Target sequence: MSKLILEIDGMSCSNCVRHVEAALLDVDGVDVLEVEVGRAVVDTEVDEDTLRDALEEVGYELVSIED

Starting antibody Fv: VH: EVQLVESGGGLVQPGGSLRLSCAASGFTSWLYTMNWVRQAPGKGLEWVGEIYKGINEETTHYAESVKGRFTISRDDSKNSLYLQMNSLKTEDTAVYYCARFLVLFLKRRSPEEYADPWGQGTTVTVSS VL: DIVMTQTPLSLSVTPGQPASISCKSSQSLQLLLGKNALNWVLQKPGQSPQRLIYEASNRDSGVPDRFSGSGSGTDFTLKISRVEAEDVGVYYCMQVYRLYTFGQGTKLEIK

The two are predicted to dock like this:
Amino acid sequence: MSKLILEIDGMSCSNCVRHVEAALLDVDGVDVLEVEVGRAVVDTEVDEDTLRDALEEVGYELVSIED
Amino acid sequence: EVQLVESGGGLVQPGGSLRLSCAASGFTSWLYTMNWVRQAPGKGLEWVGEIYKGINEETTHYAESVKGRFTISRDDSKNSLYLQMNSLKTEDTAVYYCARFLVLFLKRRSPEEYADPWGQGTTVTVSS
Amino acid sequence: DIVMTQTPLSLSVTPGQPASISCKSSQSLQLLLGKNALNWVLQKPGQSPQRLIYEASNRDSGVPDRFSGSGSGTDFTLKISRVEAEDVGVYYCMQVYRLYTFGQGTKLEIK
């Protein structure tokens, strides 16, 4: 499990934090530690494409990942 | 299957207080908001307020017509949702529904998990 | 606050004929990817409300395909292609863009 910082674009609505939180919590193997406008912190071994697909499904763009 | 059952309705005088309960079971808290919705006699549906529990903390929001007078709370150990109603007015007379609304449609969830169940309602009458 | 306006408020339909209900919002309900934060809810006589349509156009499980939702932004329509006796009740549009707001309701009756 690796702690990752996700930079997320498209979070301009009042419920965006809830949407990103729900999308990430629904991915098996992802521990969601923190979600705020523009970023999330997760602990996971799930690959970038899986995280990107989960966020894109609900309308948000994964811009970058940092360790 | 998720079932919602309201209780605590009754007759109360203007300026009084009443506490409604909603028994609920079997839901993942971050998938849903829990809500109170009311319907005055012969009228349409009016959203009253929500409570949401995410990964960090609990948040509540209220319709302007009830803000400051009504408080929503939950007790996870009793699988219960509450609506505390203070400073009641005659216009608060209604059937009060407990309802679960899905936060987000996620394609891998089952139909039952993304349903929005409603209780059968409990009646509050505010009259002198 | 987002105001939801339905027309008509009452509708009387011969069985087998179509019905159409309009819902307008005071501001756009459009989310990213073109999704619309609008649901349609039916309250049958003596029953609690139930959701029929989510995201403007998607039928819930078990909802007959004679029900269809359309529209985007601020203008939405619910259509019933052939009304049946079991369709009687009050239909509400419900915005889910920012908190929740219902339209006034449209009462559907059989004549």

The target is a heavy metal-associated domain protein from the Terrabacteria group. The site spans two helical stretches, N15 to D26 and E56 to V58, the loop residues G10, S12 to S14, G59 and Y60, and the strand residues D9, V32 to V35 and E61. Numbering runs sequentially along each chain and follows no antibody scheme.

In the starting design, heavy-chain CDR-H2 meets target R18 and E21, CDR-H3 reaches across both helices, and light-chain CDR-L1 lies against target G59 and Y60. All structures and binding effects here are computed, not measured. Each round is compared with the template, meaning the best design so far.

## Round 1: light-chain Y97→S

The light-chain Y97→S variant, modelled in complex with the target, is seemingly no different as a binder. In this template the CDR-L3 tyrosine only grazes target S14 and N15, so there is probably little to lose with the ring. Serine forms a hydrogen bond to target N15 through its backbone. The starting design remains the template.

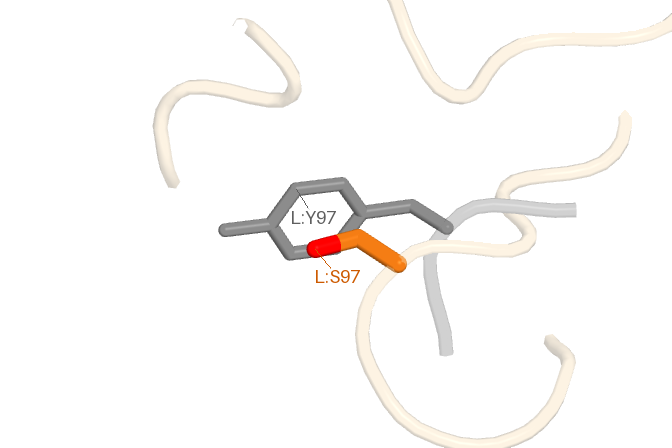
Light-chain Y97→S, with the old side chain gray and the new one orange; target residues are blue in the close-ups, but none is near enough to appear here. The close-ups each come from a single predicted structure, whose polar contacts are dashed; a bond that most other predictions lack is treated as absent in the text.

## Round 2: light-chain L32→D

Under light-chain L32→D, predicted affinity for the target holds steady. The CDR-L1 leucine rests against target G10, G59 and Y60, whereas aspartate only brushes G10, S12 and G59. The leucine's hydrophobic contact therefore seems to contribute little here. The substitution is not kept.

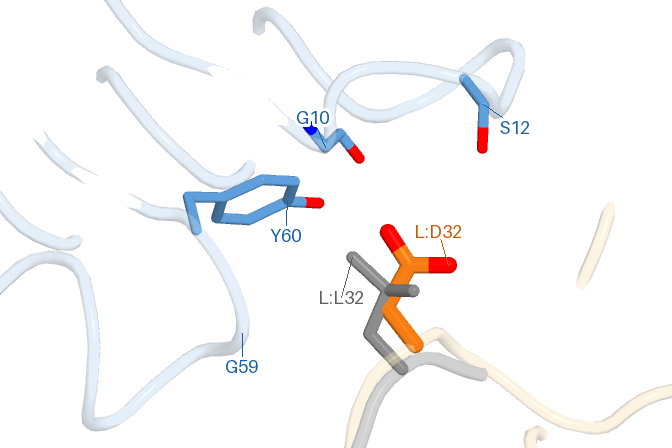
Light-chain L32→D beside target G10, S12, G59 and Y60.

## Round 3: heavy-chain I55→T

Assuming the binder acquires heavy-chain I55→T, the complex is predicted to be about as stable as before. This CDR-H2 isoleucine sits between helix and strand, against target E21, L25, V32 and E34. Threonine keeps the L25 contact and hydrogen-bonds to E21 through both side chain and backbone, which may offset the lost packing. The template keeps isoleucine.

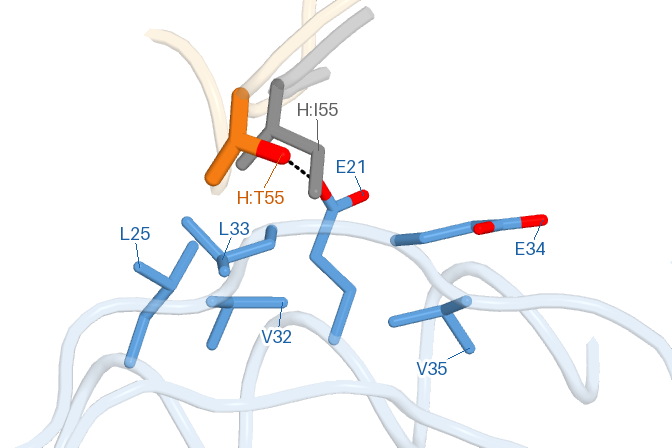
Heavy-chain I55→T among target E21, L25 and V32 to V35.

## Round 4: heavy-chain K107→R

Heavy-chain K107→R is expected to leave the strength of the complex essentially unchanged. The CDR-H3 lysine lies along target E57 and hydrogen-bonds to it through its own backbone. Arginine loses the packing but preserves that bond and the positive charge, which may be why it is tolerated. Lysine stays.

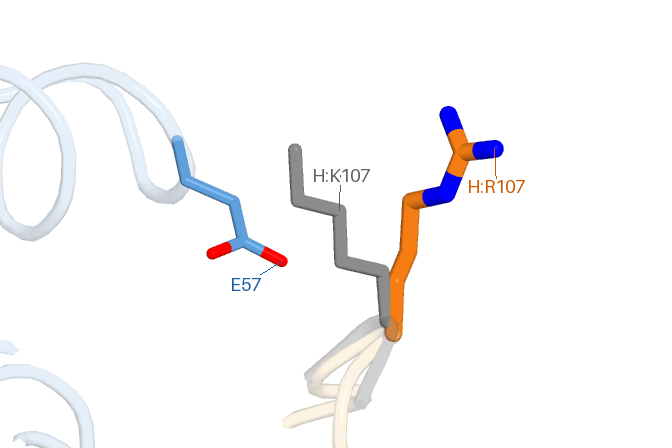
Heavy-chain K107→R next to target E57.

## Round 5: heavy-chain V103→Y and light-chain R98→D

For the variant with heavy-chain V103→Y and light-chain R98→D, predicted affinity rises relative to the template. In CDR-H3, valine contacts target R18, and the larger tyrosine extends to H19 as well. In CDR-L3, arginine hardly reaches target S14, while aspartate hydrogen-bonds to both its backbone and its side chain. A short carboxylate is well suited to accepting bonds from a loop's amide and hydroxyl groups.

Elsewhere, light-chain L31 gains contact with target Y60, and light-chain L32 forms a backbone-to-backbone bond with target G59, while some heavy-chain contacts with target A22 and R18 disappear. Neither substitution is tested alone, so the credit belongs to the pair. Both enter the template.

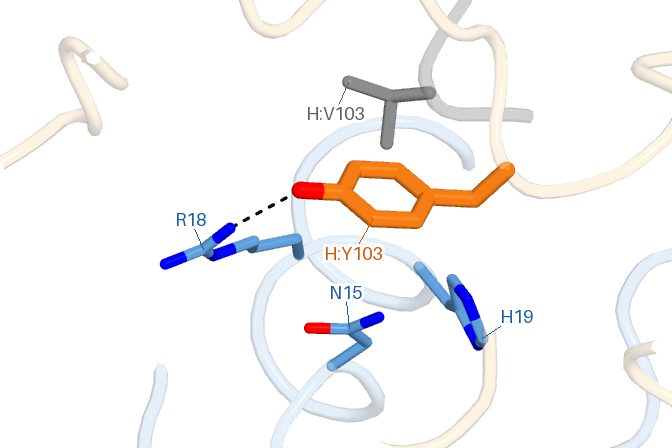
Heavy-chain V103→Y with target N15, R18 and H19.

## Round 6: heavy-chain I55→L

The heavy-chain I55→L variant probably binds the target worse, according to the prediction. Leucine still touches target E21, L25, V32 and E34, but gives up target L33 and the backbone hydrogen bond to E21. Light-chain contacts with target N15, E57 and Y60 also drop away. Threonine, tolerated on the earlier template, shares isoleucine's β-branch, so shape may matter more here than hydrophobicity. Isoleucine is retained.

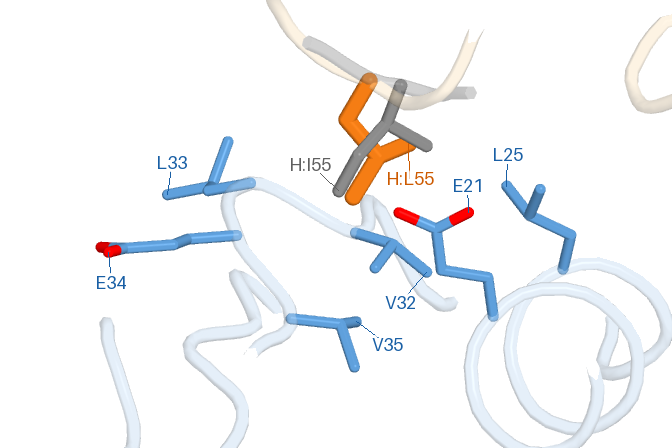
Heavy-chain I55→L among target E21, L25 and V32 to V35.

## Round 7: heavy-chain Y52→M and P111→S

The variant with heavy-chain Y52→M and P111→S, modelled with the target, appears to be a far weaker binder. In the template, the CDR-H2 tyrosine lies against target R18 and E21 and hydrogen-bonds to E21. The CDR-H3 proline has no consistent target contact.

The variant cannot be placed reliably on the target, so its contacts are unknown. Losing the tyrosine's ring and hydroxyl is a plausible cause, but removing the proline could also loosen CDR-H3. Neither substitution is kept.

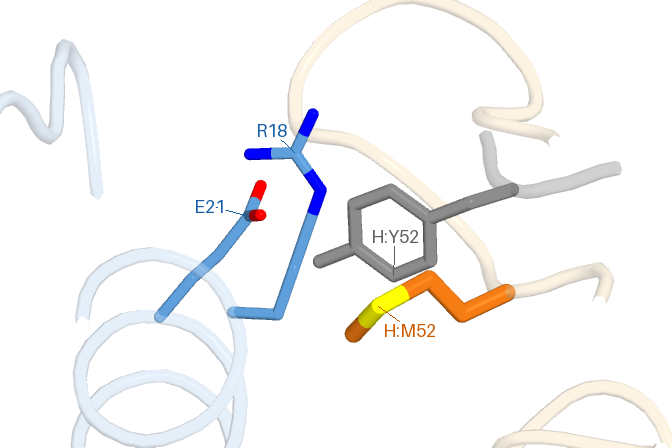
Heavy-chain Y52→M with target R18 and E21.

## Round 8: light-chain Y97→V

Under light-chain Y97→V, computed affinity goes down. The tyrosine is more engaged in this template than in round 1: it covers target S12 and C13, hydrogen-bonds to the side chain and backbone of S12, and bonds to N15 through its own backbone. Valine retains only a backbone bond to N15, and neighbouring light-chain D98 loses its bond to the target S14 backbone. A small residue seems to become costly once the ring is seated on this loop. The template is unchanged.

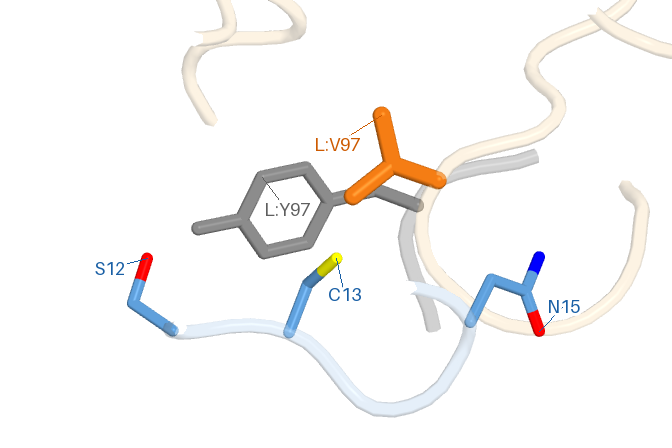
Light-chain Y97→V beside target S12, C13 and N15.

## Round 9: heavy-chain T33→E and light-chain L31→Y

If the binder acquires heavy-chain T33→E and light-chain L31→Y, the complex is expected to be less stable. In the template, the CDR-H1 threonine touches target R18 and the CDR-L1 leucine touches target Y60. Glutamate might in principle pair with the arginine, and tyrosine stack on the ring, but the modelled arrangement is too uncertain to show either. The contacts cannot say which substitution is responsible, and both are dropped.

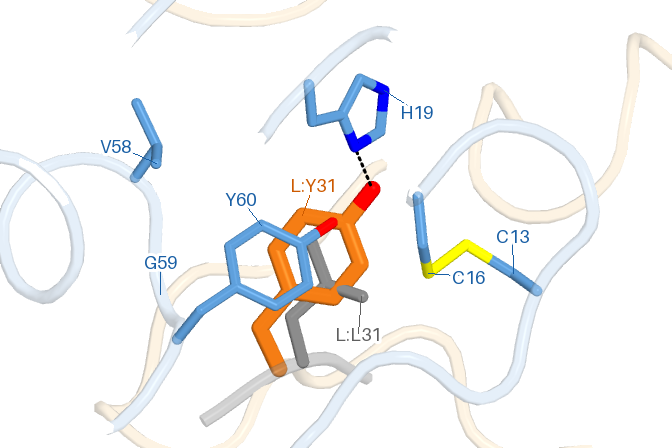
Light-chain L31→Y with target C13, C16, H19 and V58 to Y60.

## Round 10: heavy-chain L106→W and light-chain Y97→T

Together, heavy-chain L106→W and light-chain Y97→T are expected to weaken the complex. In CDR-H3, tryptophan keeps leucine's contact with target A22 and adds D26. In CDR-L3, threonine holds the backbone bonds to target N15 but loses S12 and C13, and light-chain D98 again lets go of the target S14 backbone. The resemblance to round 8 points to the missing tyrosine, although the tryptophan's effect is not isolated. Neither is carried forward.

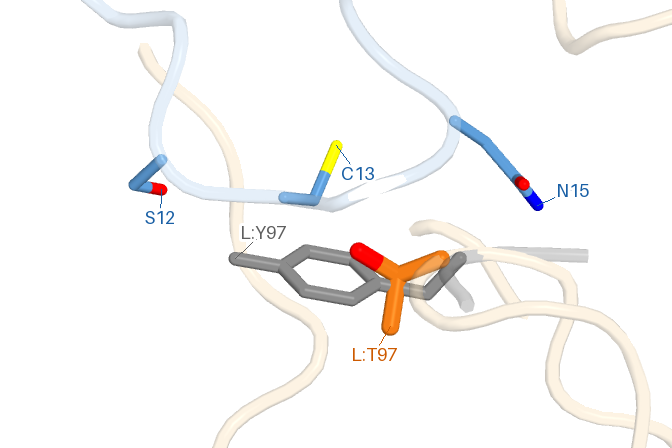
Light-chain Y97→T beside target S12, C13 and N15.

## Round 11: light-chain A37→L

For the light-chain A37→L variant, predicted affinity rises sharply relative to the template. The CDR-L1 alanine makes no lasting contact with the target, and leucine only skims target C13 and H19, too little to explain so large a gain.

Other contacts in the loop shift: light-chain L33 now meets target G59 and Y60, and light-chain K35 meets target V58, while light-chain L32 loses its backbone bond with target G59. The larger side chain may fill spare room and brace CDR-L1 against the target. This variant becomes the template.

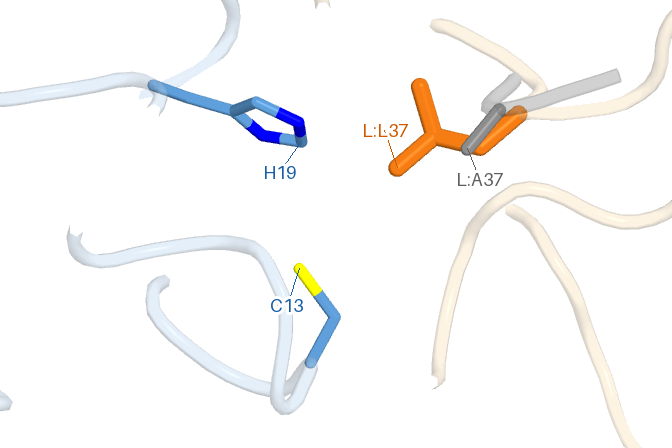
Light-chain A37→L near target C13 and H19.

## Round 12: heavy-chain L104→V

The heavy-chain L104→V variant is predicted to bind about equally well. The CDR-H3 leucine touches target H19 and V58, and valine touches A22 and V58. Heavy-chain L31 and T33 lose their respective contacts with target A22 and R18. Either aliphatic side chain spans the two helices, which may be all this position needs. Leucine stays.

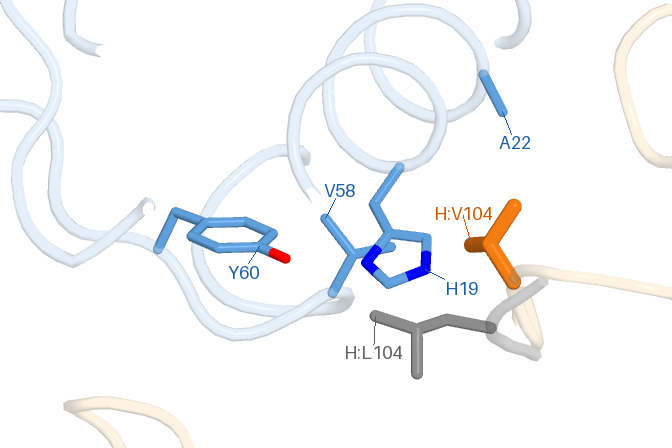
Heavy-chain L104→V with target H19, A22, V58 and Y60.

## Round 13: light-chain Y97→V

Modelled on the current template, the light-chain Y97→V variant is seemingly a much weaker binder. Valine touches target C13 and preserves the backbone bonds to N15, but the packing and hydrogen bonds at S12 are gone. Light-chain D98 also loses its packing against target S14 and its bond to that residue's backbone. As in rounds 8 and 10, the tyrosine appears to help hold its neighbour on the target loop. It remains in the template.

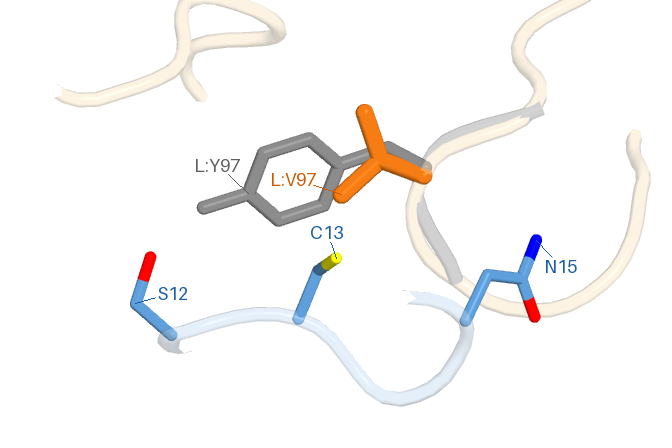
Light-chain Y97→V with target S12, C13 and N15.

## Round 14: light-chain L33→F

Under light-chain L33→F, predicted affinity goes up. The CDR-L1 leucine lies over target E56, G59 and Y60, and phenylalanine covers these and reaches E61. A flat ring plausibly suits the backbone left exposed around a glycine.

Light-chain L32 regains its backbone bond with target G59, light-chain L31 also meets that glycine, and heavy-chain N56 bonds to the backbone of target V35. Some packing against target D9, A22 and V58 is lost. The substitution joins the template.

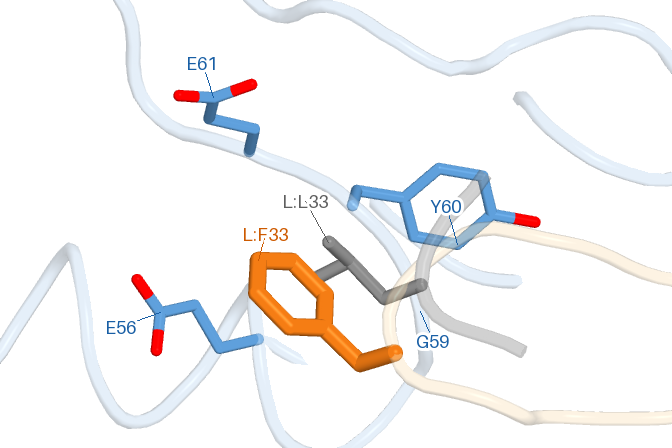
Light-chain L33→F with target E56, G59, Y60 and E61.

## Round 15: light-chain Y97→F

Assuming the binder acquires light-chain Y97→F, the modelled complex is about as stable as before. Phenylalanine lacks the hydrogen bonds to target S12, yet still covers S12 and C13 and keeps the backbone bond with N15. Set beside the valine results, this suggests that the aromatic ring matters and the hydroxyl is dispensable. The template keeps tyrosine.

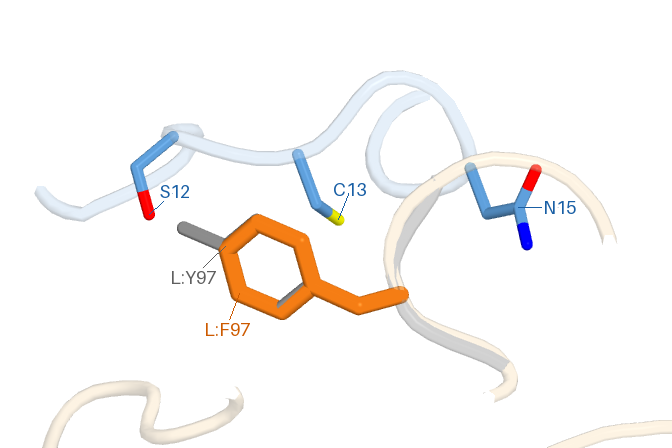
Light-chain Y97→F beside target S12, C13 and N15.

## The top-ranked design

The best design overall is the round 14 variant, carrying heavy-chain V103→Y and light-chain L33→F, A37→L and R98→D. It is predicted to bind far better than the starting design, and its interface is modelled with confidence.

Final sequence: VH: EVQLVESGGGLVQPGGSLRLSCAASGFTSWLYTMNWVRQAPGKGLEWVGEIYKGINEETTHYAESVKGRFTISRDDSKNSLYLQMNSLKTEDTAVYYCARFLYLFLKRRSPEEYADPWGQGTTVTVSS VL: DIVMTQTPLSLSVTPGQPASISCKSSQSLQLLFGKNLLNWVLQKPGQSPQRLIYEASNRDSGVPDRFSGSGSGTDFTLKISRVEAEDVGVYYCMQVYDLYTFGQGTKLEIK

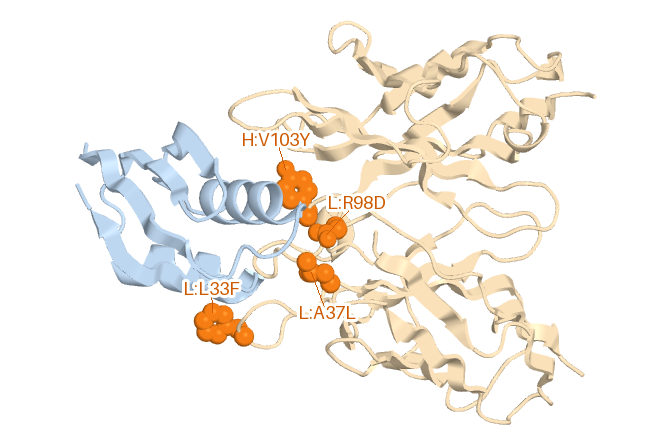
The whole final complex, with the target pale blue, the binder pale orange and the side chains that differ from the start as orange spheres.

## What this target wants

At target S12 to N15, the predictions favor an aromatic ring at light-chain 97, either tyrosine or phenylalanine, with the CDR-L3 backbone bonding to target N15. They also favor aspartate at light-chain 98, facing target S14, together with tyrosine at heavy-chain 103, which lies against target A22 in the final model. Those two are supported only as a pair.

In CDR-L1, the predictions favor hydrophobic bulk at particular positions: leucine at light-chain 37 near target H19, and phenylalanine at light-chain 33 over the target's G59 and Y60 loop. On the heavy-chain side, the final model retains a salt bridge from heavy-chain E50 to target R18, a hydrogen bond from heavy-chain Y52 to target E21, and a salt bridge from heavy-chain R109 to target D26, though none is tested alone. A β-branched residue seems preferred at heavy-chain 55. Light-chain 32 and heavy-chain 104 and 107 each tolerate the one alternative tried.

The predictions argue against a small side chain at light-chain 97 once that ring is engaged, and against leucine at heavy-chain 55. They also disfavor heavy-chain T33→E combined with light-chain L31→Y and, more strongly, heavy-chain Y52→M combined with P111→S.